# Shaping a minibinder against the ribonuclease VapC

Target, bacterial ribonuclease VapC: MIVVDASAMIEVLVGGDTDPALLDELTGDIAAPHVLDLEVLSVLRGLTLAGKLAPETADRALQEYFQLNIQRHSTALLAGRIWHLRYQFTAYDASYLALAEALGVPLITCDKKLAPPGHRAEVRLFPL

Starting binder, 64 residues: MAREFRTKAEFIAYLKRQPFDDLGAEFVLYNRLYQEAKALGLAEIFRLTGAELIEVVREARRRR

Computed backbone of the complex, before any changes:
Amino acid sequence: MIVVDASAMIEVLVGGDTDPALLDELTGDIAAPHVLDLEVLSVLRGLTLAGKLAPETADRALQEYFQLNIQRHSTALLAGRIWHLRYQFTAYDASYLALAEALGVPLITCDKKLAPPGHRAEVRLFPL
Amino acid sequence: MAREFRTKAEFIAYLKRQPFDDLGAEFVLYNRLYQEAKALGLAEIFRLTGAELIEVVREARRRR
């Protein structure tokens, strides 16, 4: 089991040359905070508005995303830890870190902003 | 359905026969079938590597 963020999810759904090592992390059980749904929507929106992703491709990626089996976790059980991390991380970023800590599993990301120390999560950054 | 496959090779062959030419579509199909296999106690047989998934997609693209 791993925790996935929006950057890793988008790379799989719409990436051109996805790192096989990233995919290795995603071939088992996938967990995420509920905010992942909103972040995936926001990233796809941003890419289409910038002209970086065809609208038809974004529509397909969104349909594919909601067909995935993802174990979703509520913010309420993570809120105390998210709040503790507030001086270094946004609530959105801290939700992934807090969930990975709570489950005792790695966080899989393509976003370097999640790599800094200051927490107990094992962060695995891709591409290698 | 995952119960229709007896070996990992049959599962990979099924994925390769699908008309999908993009990683996202193949990943979704894999993810759903893997979870069905896990519910049947077959997860160890049907867990793919990232390289295996990439090759499934490459095979589909070669047929186009």

The site combines nonpolar side chains (target Val12, Pro20, Leu23, Leu26, Ile30 and Leu68), acidic ones (target Asp24, Asp29 and Glu64) and accessible backbone groups. The binder faces it with helix 2, helix 4 and nearby loops. All structures and binding changes here are computed by a model, and none is measured.

Each round mutates the baseline, the best design so far. Residues belong to the binder unless marked as the target's.

## Helix 2 and the flanking loops

Round 1. Is the Asp22Leu, Tyr30Ile, Arg47His variant expected to bind more tightly than the baseline?

Prediction: No, far less tightly. In the baseline, Tyr30 on helix 2 and loop residue Arg47 both hydrogen-bond to target Thr27 and rest against it, while loop residue Asp22 lies near target Glu64. The variant cannot be placed reliably, so a lost hold on target Thr27 is only a possible cause.

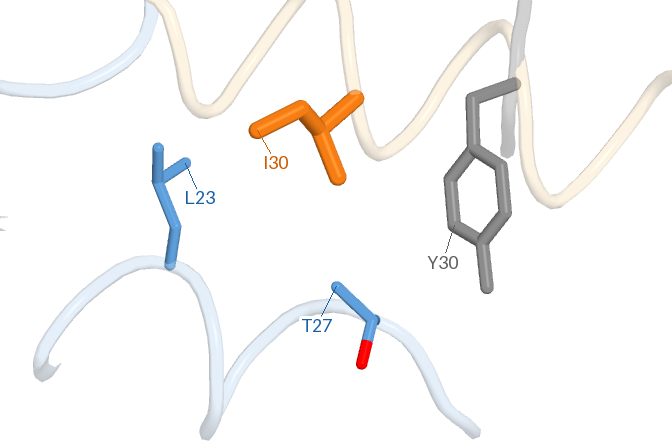
Tyr30Ile laid onto the baseline pose near target Leu23 and Thr27, with the old side chain gray, the new one orange and target residues blue. In every panel, a dashed line is a polar contact in that particular model; the discussion ignores those that don't recur across predictions.

Round 2. True or false: Leu23Gly, Thr49His and Gly50Leu would boost predicted affinity.

Prediction: False; affinity falls sharply. Leu23 on helix 2 normally meets target Thr18 and Leu23, loop residue Thr49 grazes the site, and Gly50 on helix 4 hydrogen-bonds through its backbone to target Asp24. No trustworthy pose emerges, perhaps because packing is removed at 23 while bulk is added at 50.

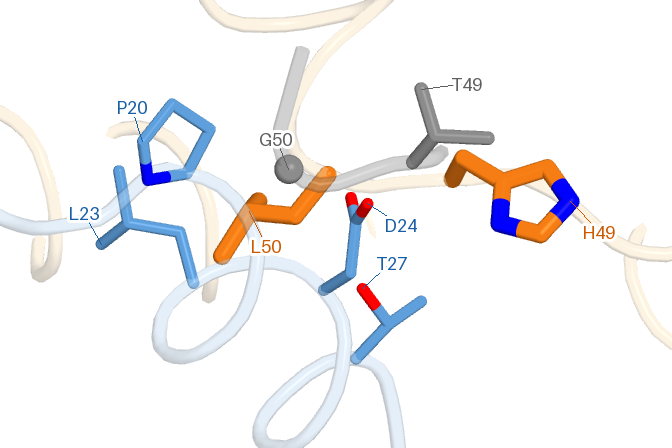
Gly50Leu and Thr49His with target Pro20, Leu23, Asp24 and Thr27.

Round 3. What happens to binding with Lys38Gly, Leu48Gly and Gly50Lys?

Prediction: It likely drops steeply, and the pose is uncertain. Glycine cannot replace the salt bridge from Lys38 on helix 2 to target Asp29. It may also loosen the loop where the Leu48 backbone bonds to target Thr27.

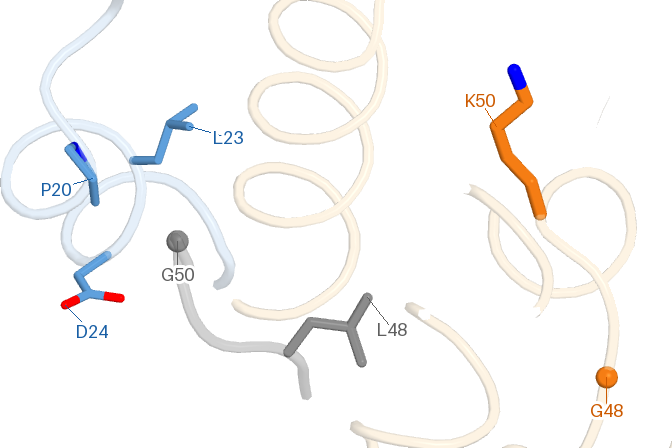
Gly50Lys and Leu48Gly laid onto the baseline pose beside target Pro20, Leu23 and Asp24.

Round 4. Does Lys38His alone give tighter modelled binding?

Prediction: No, binding is weaker. Histidine still reaches target Asp29, but a hydrogen bond replaces the salt bridge and packing. Being shorter and mostly neutral, it probably complements the carboxylate less well.

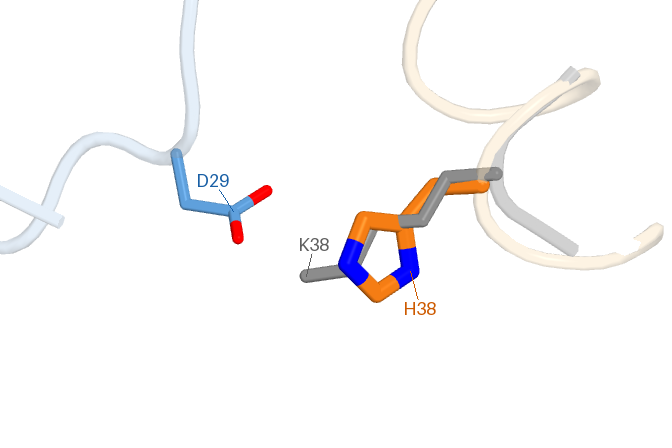
Lys38His beside target Asp29.

Round 5. True or false: Val28Ser would raise predicted affinity.

Prediction: False; affinity goes far down. Val28 on helix 2 nestles against target Glu64, Gln67 and Leu68. Serine offers less nonpolar surface, which may matter in this background, though there is no dependable pose to check.

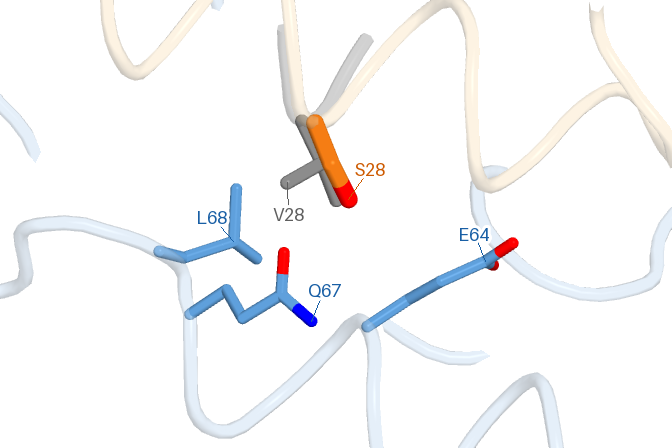
Val28Ser laid onto the baseline pose near target Glu64, Gln67 and Leu68.

## Helix 4 and the surfaces around target Pro20 and Glu64

Round 6. What happens to binding in the Ile54Leu variant?

Prediction: It likely goes up, and this becomes the baseline. Both side chains reach from helix 4 to target Pro20 and Leu23, and Arg32 on helix 2 actually loses its bond to the backbone of target Gln67. The contacts do not explain the gain; leucine's different branching may simply fit better.

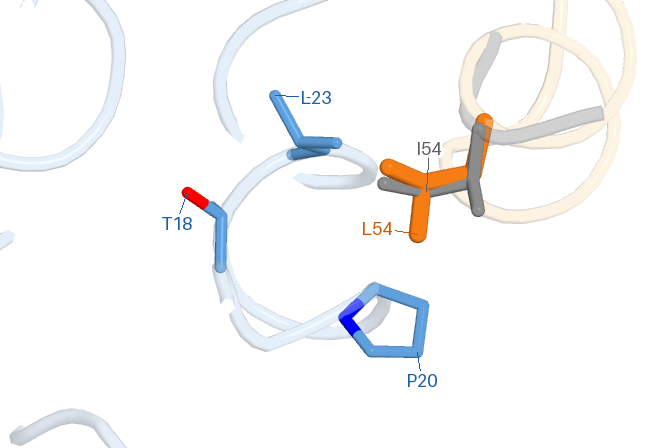
Ile54Leu with target Thr18, Pro20 and Leu23.

Round 7. Is the Asp22Pro, Ala25Leu, Leu54Ala variant predicted to bind more tightly?

Prediction: No, much less tightly, with no clear docking position. Alanine is probably too short to cover target Pro20 and Leu23 as Leu54 does. Proline in the loop, or added bulk on helix 2 where Ala25 skims target Glu64, could also contribute.

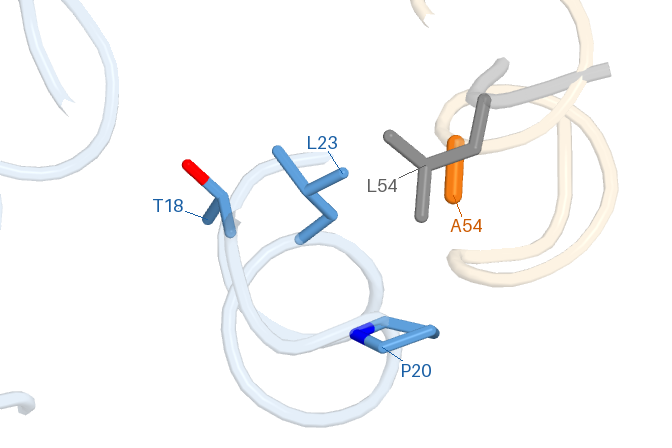
Leu54Ala with target Thr18, Pro20 and Leu23.

Round 8. True or false: Asp22Ser, Val28Leu and Ala51Glu would improve computed affinity.

Prediction: False; affinity stays about level, and the baseline stands. Ser22 removes a negative charge near target Glu64, Leu28 keeps valine's partners, and Glu51 on helix 4 only brushes target Pro20, as alanine does. Phe27 on helix 2 gains contact with target Ile30. These effects may be small or may cancel.

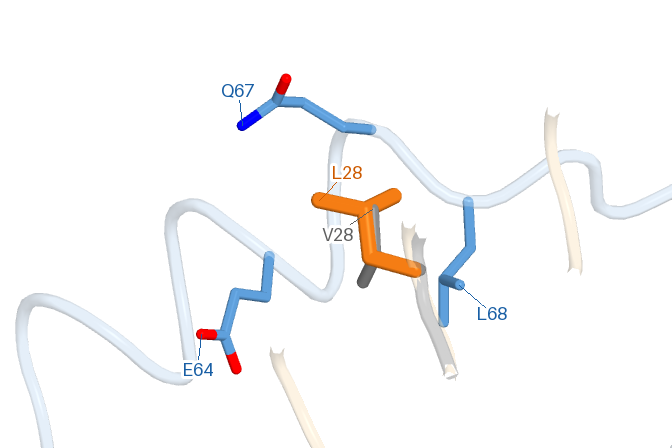
Val28Leu with target Glu64, Gln67 and Leu68.

Round 9. What happens to binding with Lys38Arg, Arg47Phe and Ala51Leu?

Prediction: It likely falls a long way. Arg38 preserves the salt bridge and Leu51 adds packing against target Pro20. Phe47, however, loses arginine's hydrogen bond to target Thr27 and its contact with target Gly28. That makes position 47 the leading suspect, although it is not tested alone.

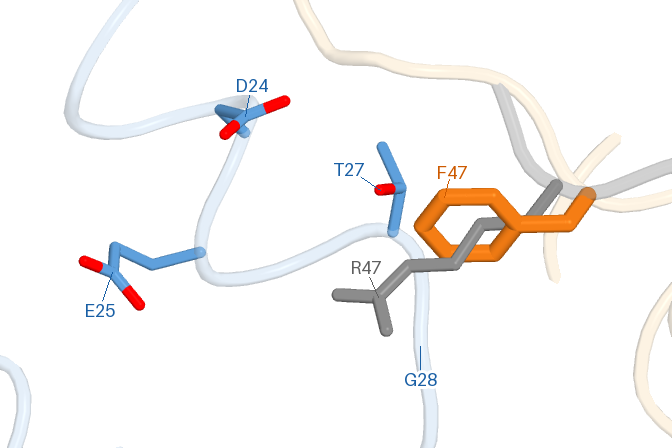
Arg47Phe with target Asp24, Glu25, Thr27 and Gly28.

Round 10. Do Asp22Thr, Val28Ser and Tyr30Gln tighten predicted binding?

Prediction: Yes, and all three join the baseline. Thr22 removes the like charge near target Glu64, Ser28 hydrogen-bonds to that glutamate's backbone, and Gln30 keeps tyrosine's packing and bond to the backbone of target Thr27. Binder Leu23 also reaches target Val12. Val28Ser alone fares badly in round 5, so its effect seems to depend on the rest of the binder, which now also includes Leu54.

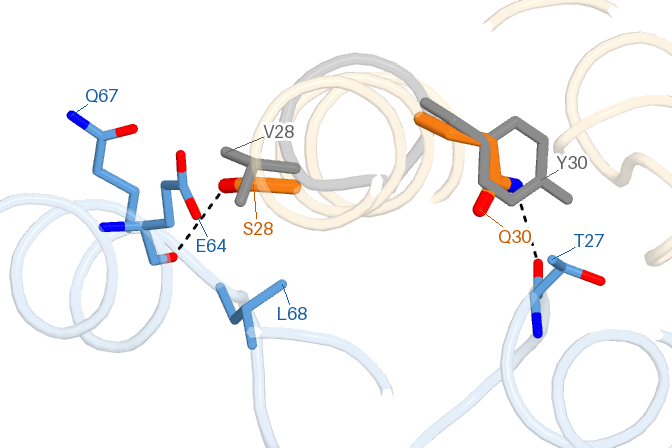
Val28Ser and Tyr30Gln with target Thr27, Glu64, Gln67 and Leu68.

Round 11. True or false: Lys38Ser, Gly50Val and Ala51Tyr would boost modelled affinity.

Prediction: False; affinity drops heavily, and the binder's placement is unresolved. Serine cannot form a salt bridge with target Asp29. Larger residues at 50 and 51 may also push the helix 4 backbone away from target Asp24.

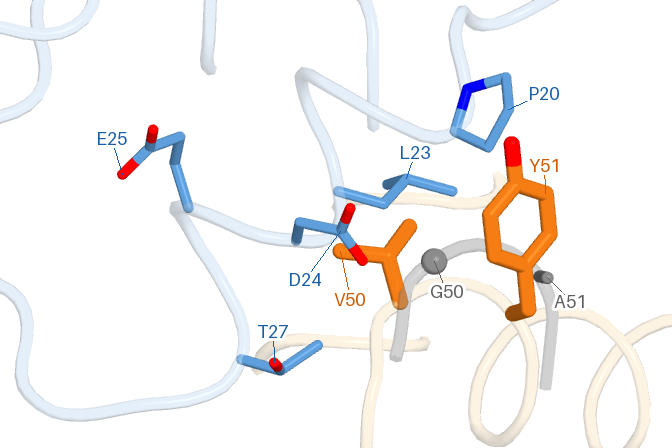
Ala51Tyr and Gly50Val laid onto the baseline pose near target Pro20, Leu23, Asp24 and Thr27.

Round 12. What happens to binding with Glu26Phe, Leu42Arg and Ala51Arg?

Prediction: It likely goes up, and all three are carried forward. Positions 26 (helix 2) and 42 (helix 3) have no lasting target contact before or after, and Arg51 merely grazes target Pro20. Elsewhere, Thr22 gains a hydrogen bond to target Glu64, while Lys38 loses packing against target Asp29. Direct contacts explain little, but a more positive binder may suit this acidic site.

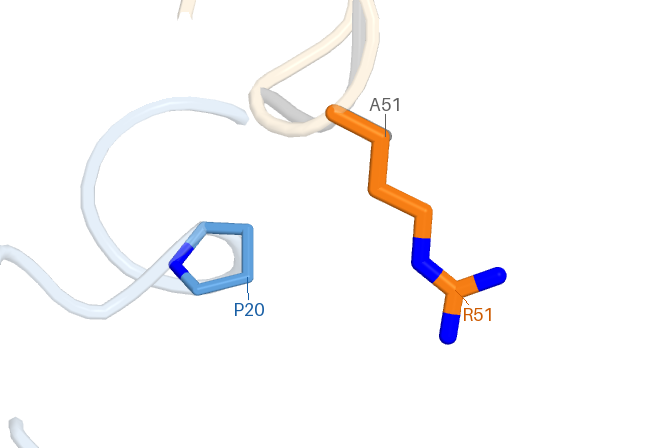
Ala51Arg beside target Pro20.

Round 13. Is the Ser28Val, Gln30Tyr, Val56Ile variant expected to bind more tightly?

Prediction: No, less tightly. Valine regains its broader packing but gives up the bond to the backbone of target Glu64, and Thr22 loses its bond to that residue too. Tyr30 matches glutamine's contacts, and position 56 on helix 4 stays off the target. The polar arrangement around target Glu64 appears preferable in this background.

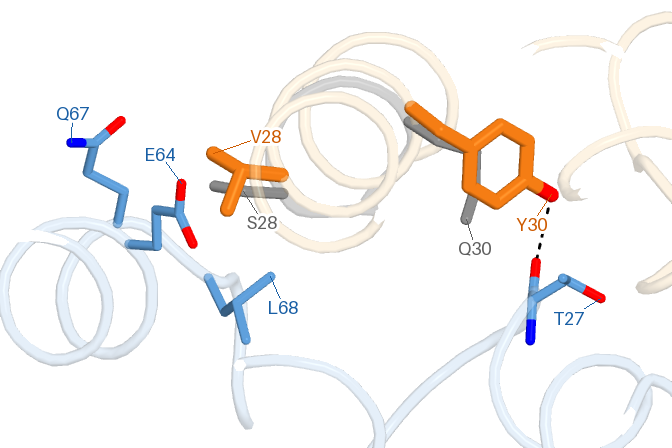
Ser28Val and Gln30Tyr with target Thr27, Glu64, Gln67 and Leu68.

## The target loops at Gly28 and Asn69

Round 14. True or false: Tyr34Glu, Gln35Leu and Arg47Tyr would raise predicted affinity.

Prediction: False; affinity is much lower. On helix 2, Glu34 loses most of tyrosine's contact with target Gly28 and Asp29, and Leu35 cannot keep glutamine's hydrogen bond to that aspartate. Tyr47 and Gln30 both let go of target Thr27. The hold on this stretch seems to unravel, possibly helped by repulsion between the acids.

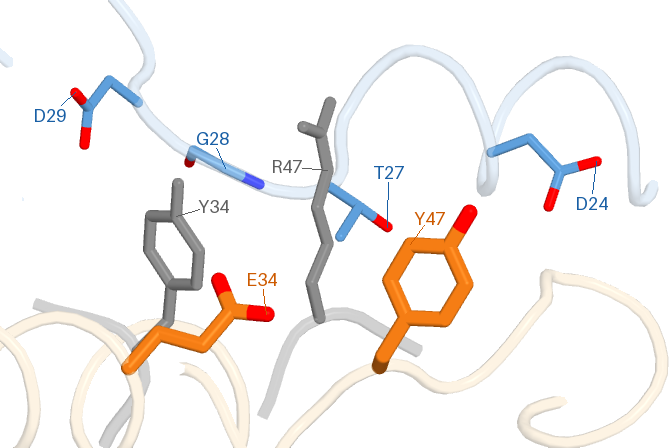
Arg47Tyr and Tyr34Glu with target Asp24, Thr27, Gly28 and Asp29.

Round 15. What happens to binding in the Asn31Phe variant?

Prediction: It likely falls sharply. Asn31 on helix 2 lies against target Leu68 and hydrogen-bonds to the backbone of target Asn69. Phenylalanine spreads over target Ile30, Leu68 and Asn69 but cannot make that bond, and Thr22, Gln35 and Arg47 lose contacts too. A small, well-placed amide appears to outweigh extra nonpolar surface.

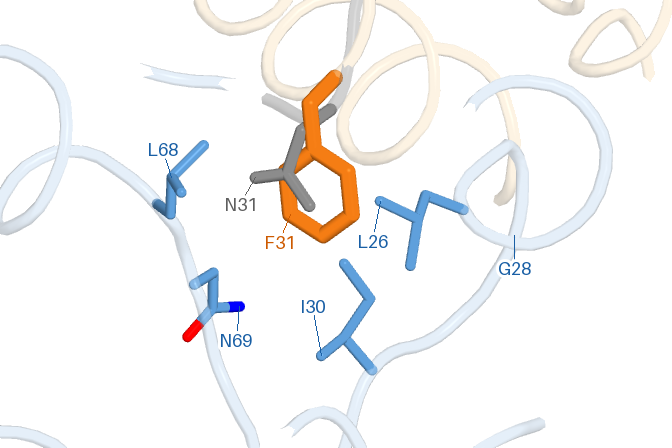
Asn31Phe with target Leu26, Gly28, Ile30, Leu68 and Asn69.

Round 16. Do Asn31Trp, Arg32Leu and Tyr34Asn give tighter computed binding?

Prediction: No, far weaker binding. Trp31 packs widely and bonds to the backbone of target Gly28, but gives up the bond to target Asn69. Leu32 loses arginine's hydrogen bond to target Gln67, Asn34 leaves the target, and Ser28 parts from target Glu64. A large ring at 31 may again disturb its neighbours, though the three effects cannot be separated.

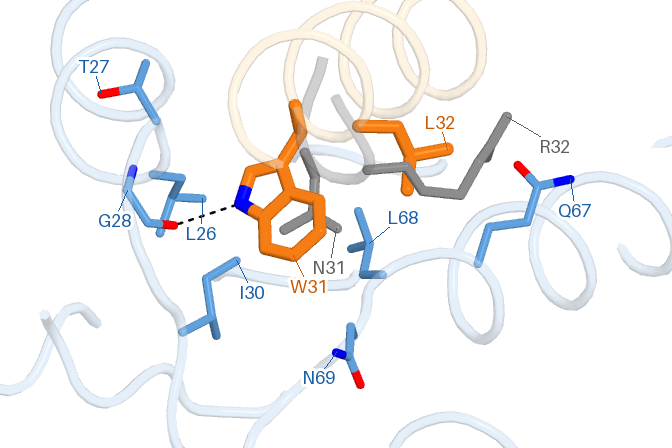
Asn31Trp and Arg32Leu with target Thr27, Gly28, Ile30, Gln67, Leu68 and Asn69.

## The nonpolar patch around target Leu23

Round 17. True or false: Leu23Val, Gly50Met and Arg51Tyr would increase predicted affinity.

Prediction: False; affinity plunges, and no reliable complex emerges. Valine may fall short of leucine's reach to target Val12, Thr18 and Leu23. Methionine could crowd the approach to target Asp24, while Tyr51 replaces a residue at the fringe of the site.

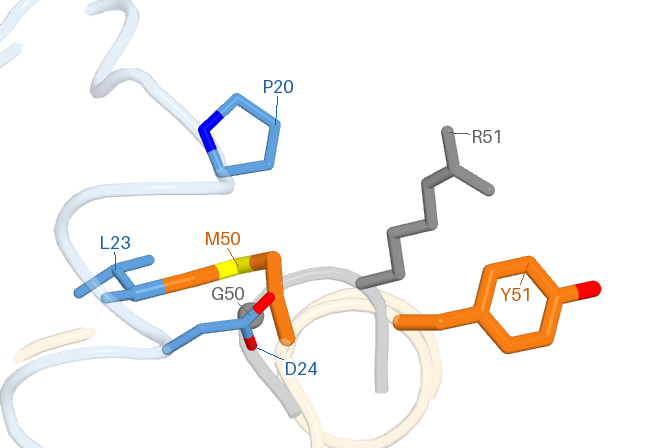
Gly50Met and Arg51Tyr with target Pro20, Leu23 and Asp24.

Round 18. What happens to binding with Leu23Phe alone?

Prediction: It likely goes far down. The ring still meets target Leu23 but loses target Val12 and Thr18. Both side chains are nonpolar, so shape is the probable cause: branched leucine fits where a larger, flat ring does not.

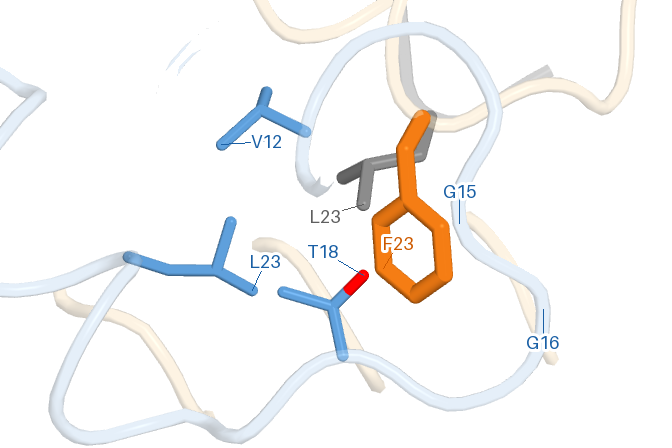
Binder Leu23Phe with target Val12, Gly15, Gly16, Thr18 and Leu23.

Round 19. Is the Tyr34Asp, Leu48Ile, Leu54Phe variant predicted to bind more tightly?

Prediction: No, far less tightly. With the pose in doubt, any explanation is tentative. Asp34 may repel target Asp29, Ile48 may shift the backbone that bonds to target Thr27, and Phe54 may be too bulky beside target Pro20 and Leu23.

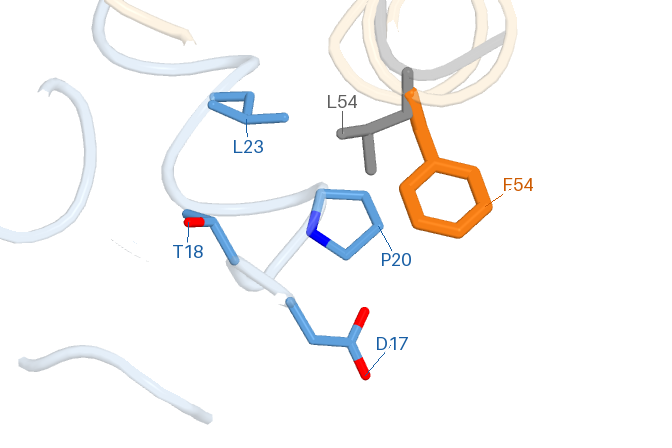
Leu54Phe with target Asp17, Thr18, Pro20 and Leu23.

## The whole interface

The best design comes from round 12 and is predicted to bind far better than the start. It carries Asp22Thr, Glu26Phe, Val28Ser, Tyr30Gln, Leu42Arg, Ala51Arg and Ile54Leu.

Final binder: MAREFRTKAEFIAYLKRQPFDTLGAFFSLQNRLYQEAKALGRAEIFRLTGRELLEVVREARRRR

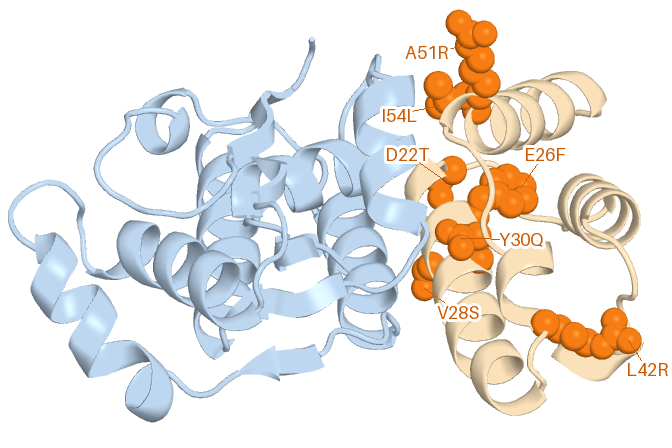
The final complex, with the target pale blue, the binder pale orange and side chains that differ from the start as orange spheres.

For the target's nonpolar patch, the predictions favor leucine at binder positions 23 and 54, each supported by a single mutation. Phe27, never varied, covers target Val12, Leu26, Ile30 and Leu68.

Around that patch, they favor well-placed polar groups: Asn31 for the backbone of target Asn69, and a long, positive side chain at 38 for target Asp29. Evidence from combined mutations supports keeping Tyr34, Gln35 and Arg47 along target residues 27 to 29, and Gly50 next to target Asp24. Thr22, Ser28 and Gln30 are favored as a set, and added positive charge at the periphery may help.

The predictions argue against aromatic rings at 23 or 31, and against Ser28 on its own in the starting design. Less directly, they discourage any side chain at 50, an acid at 34, a ring at 47, and much smaller or larger residues at 54.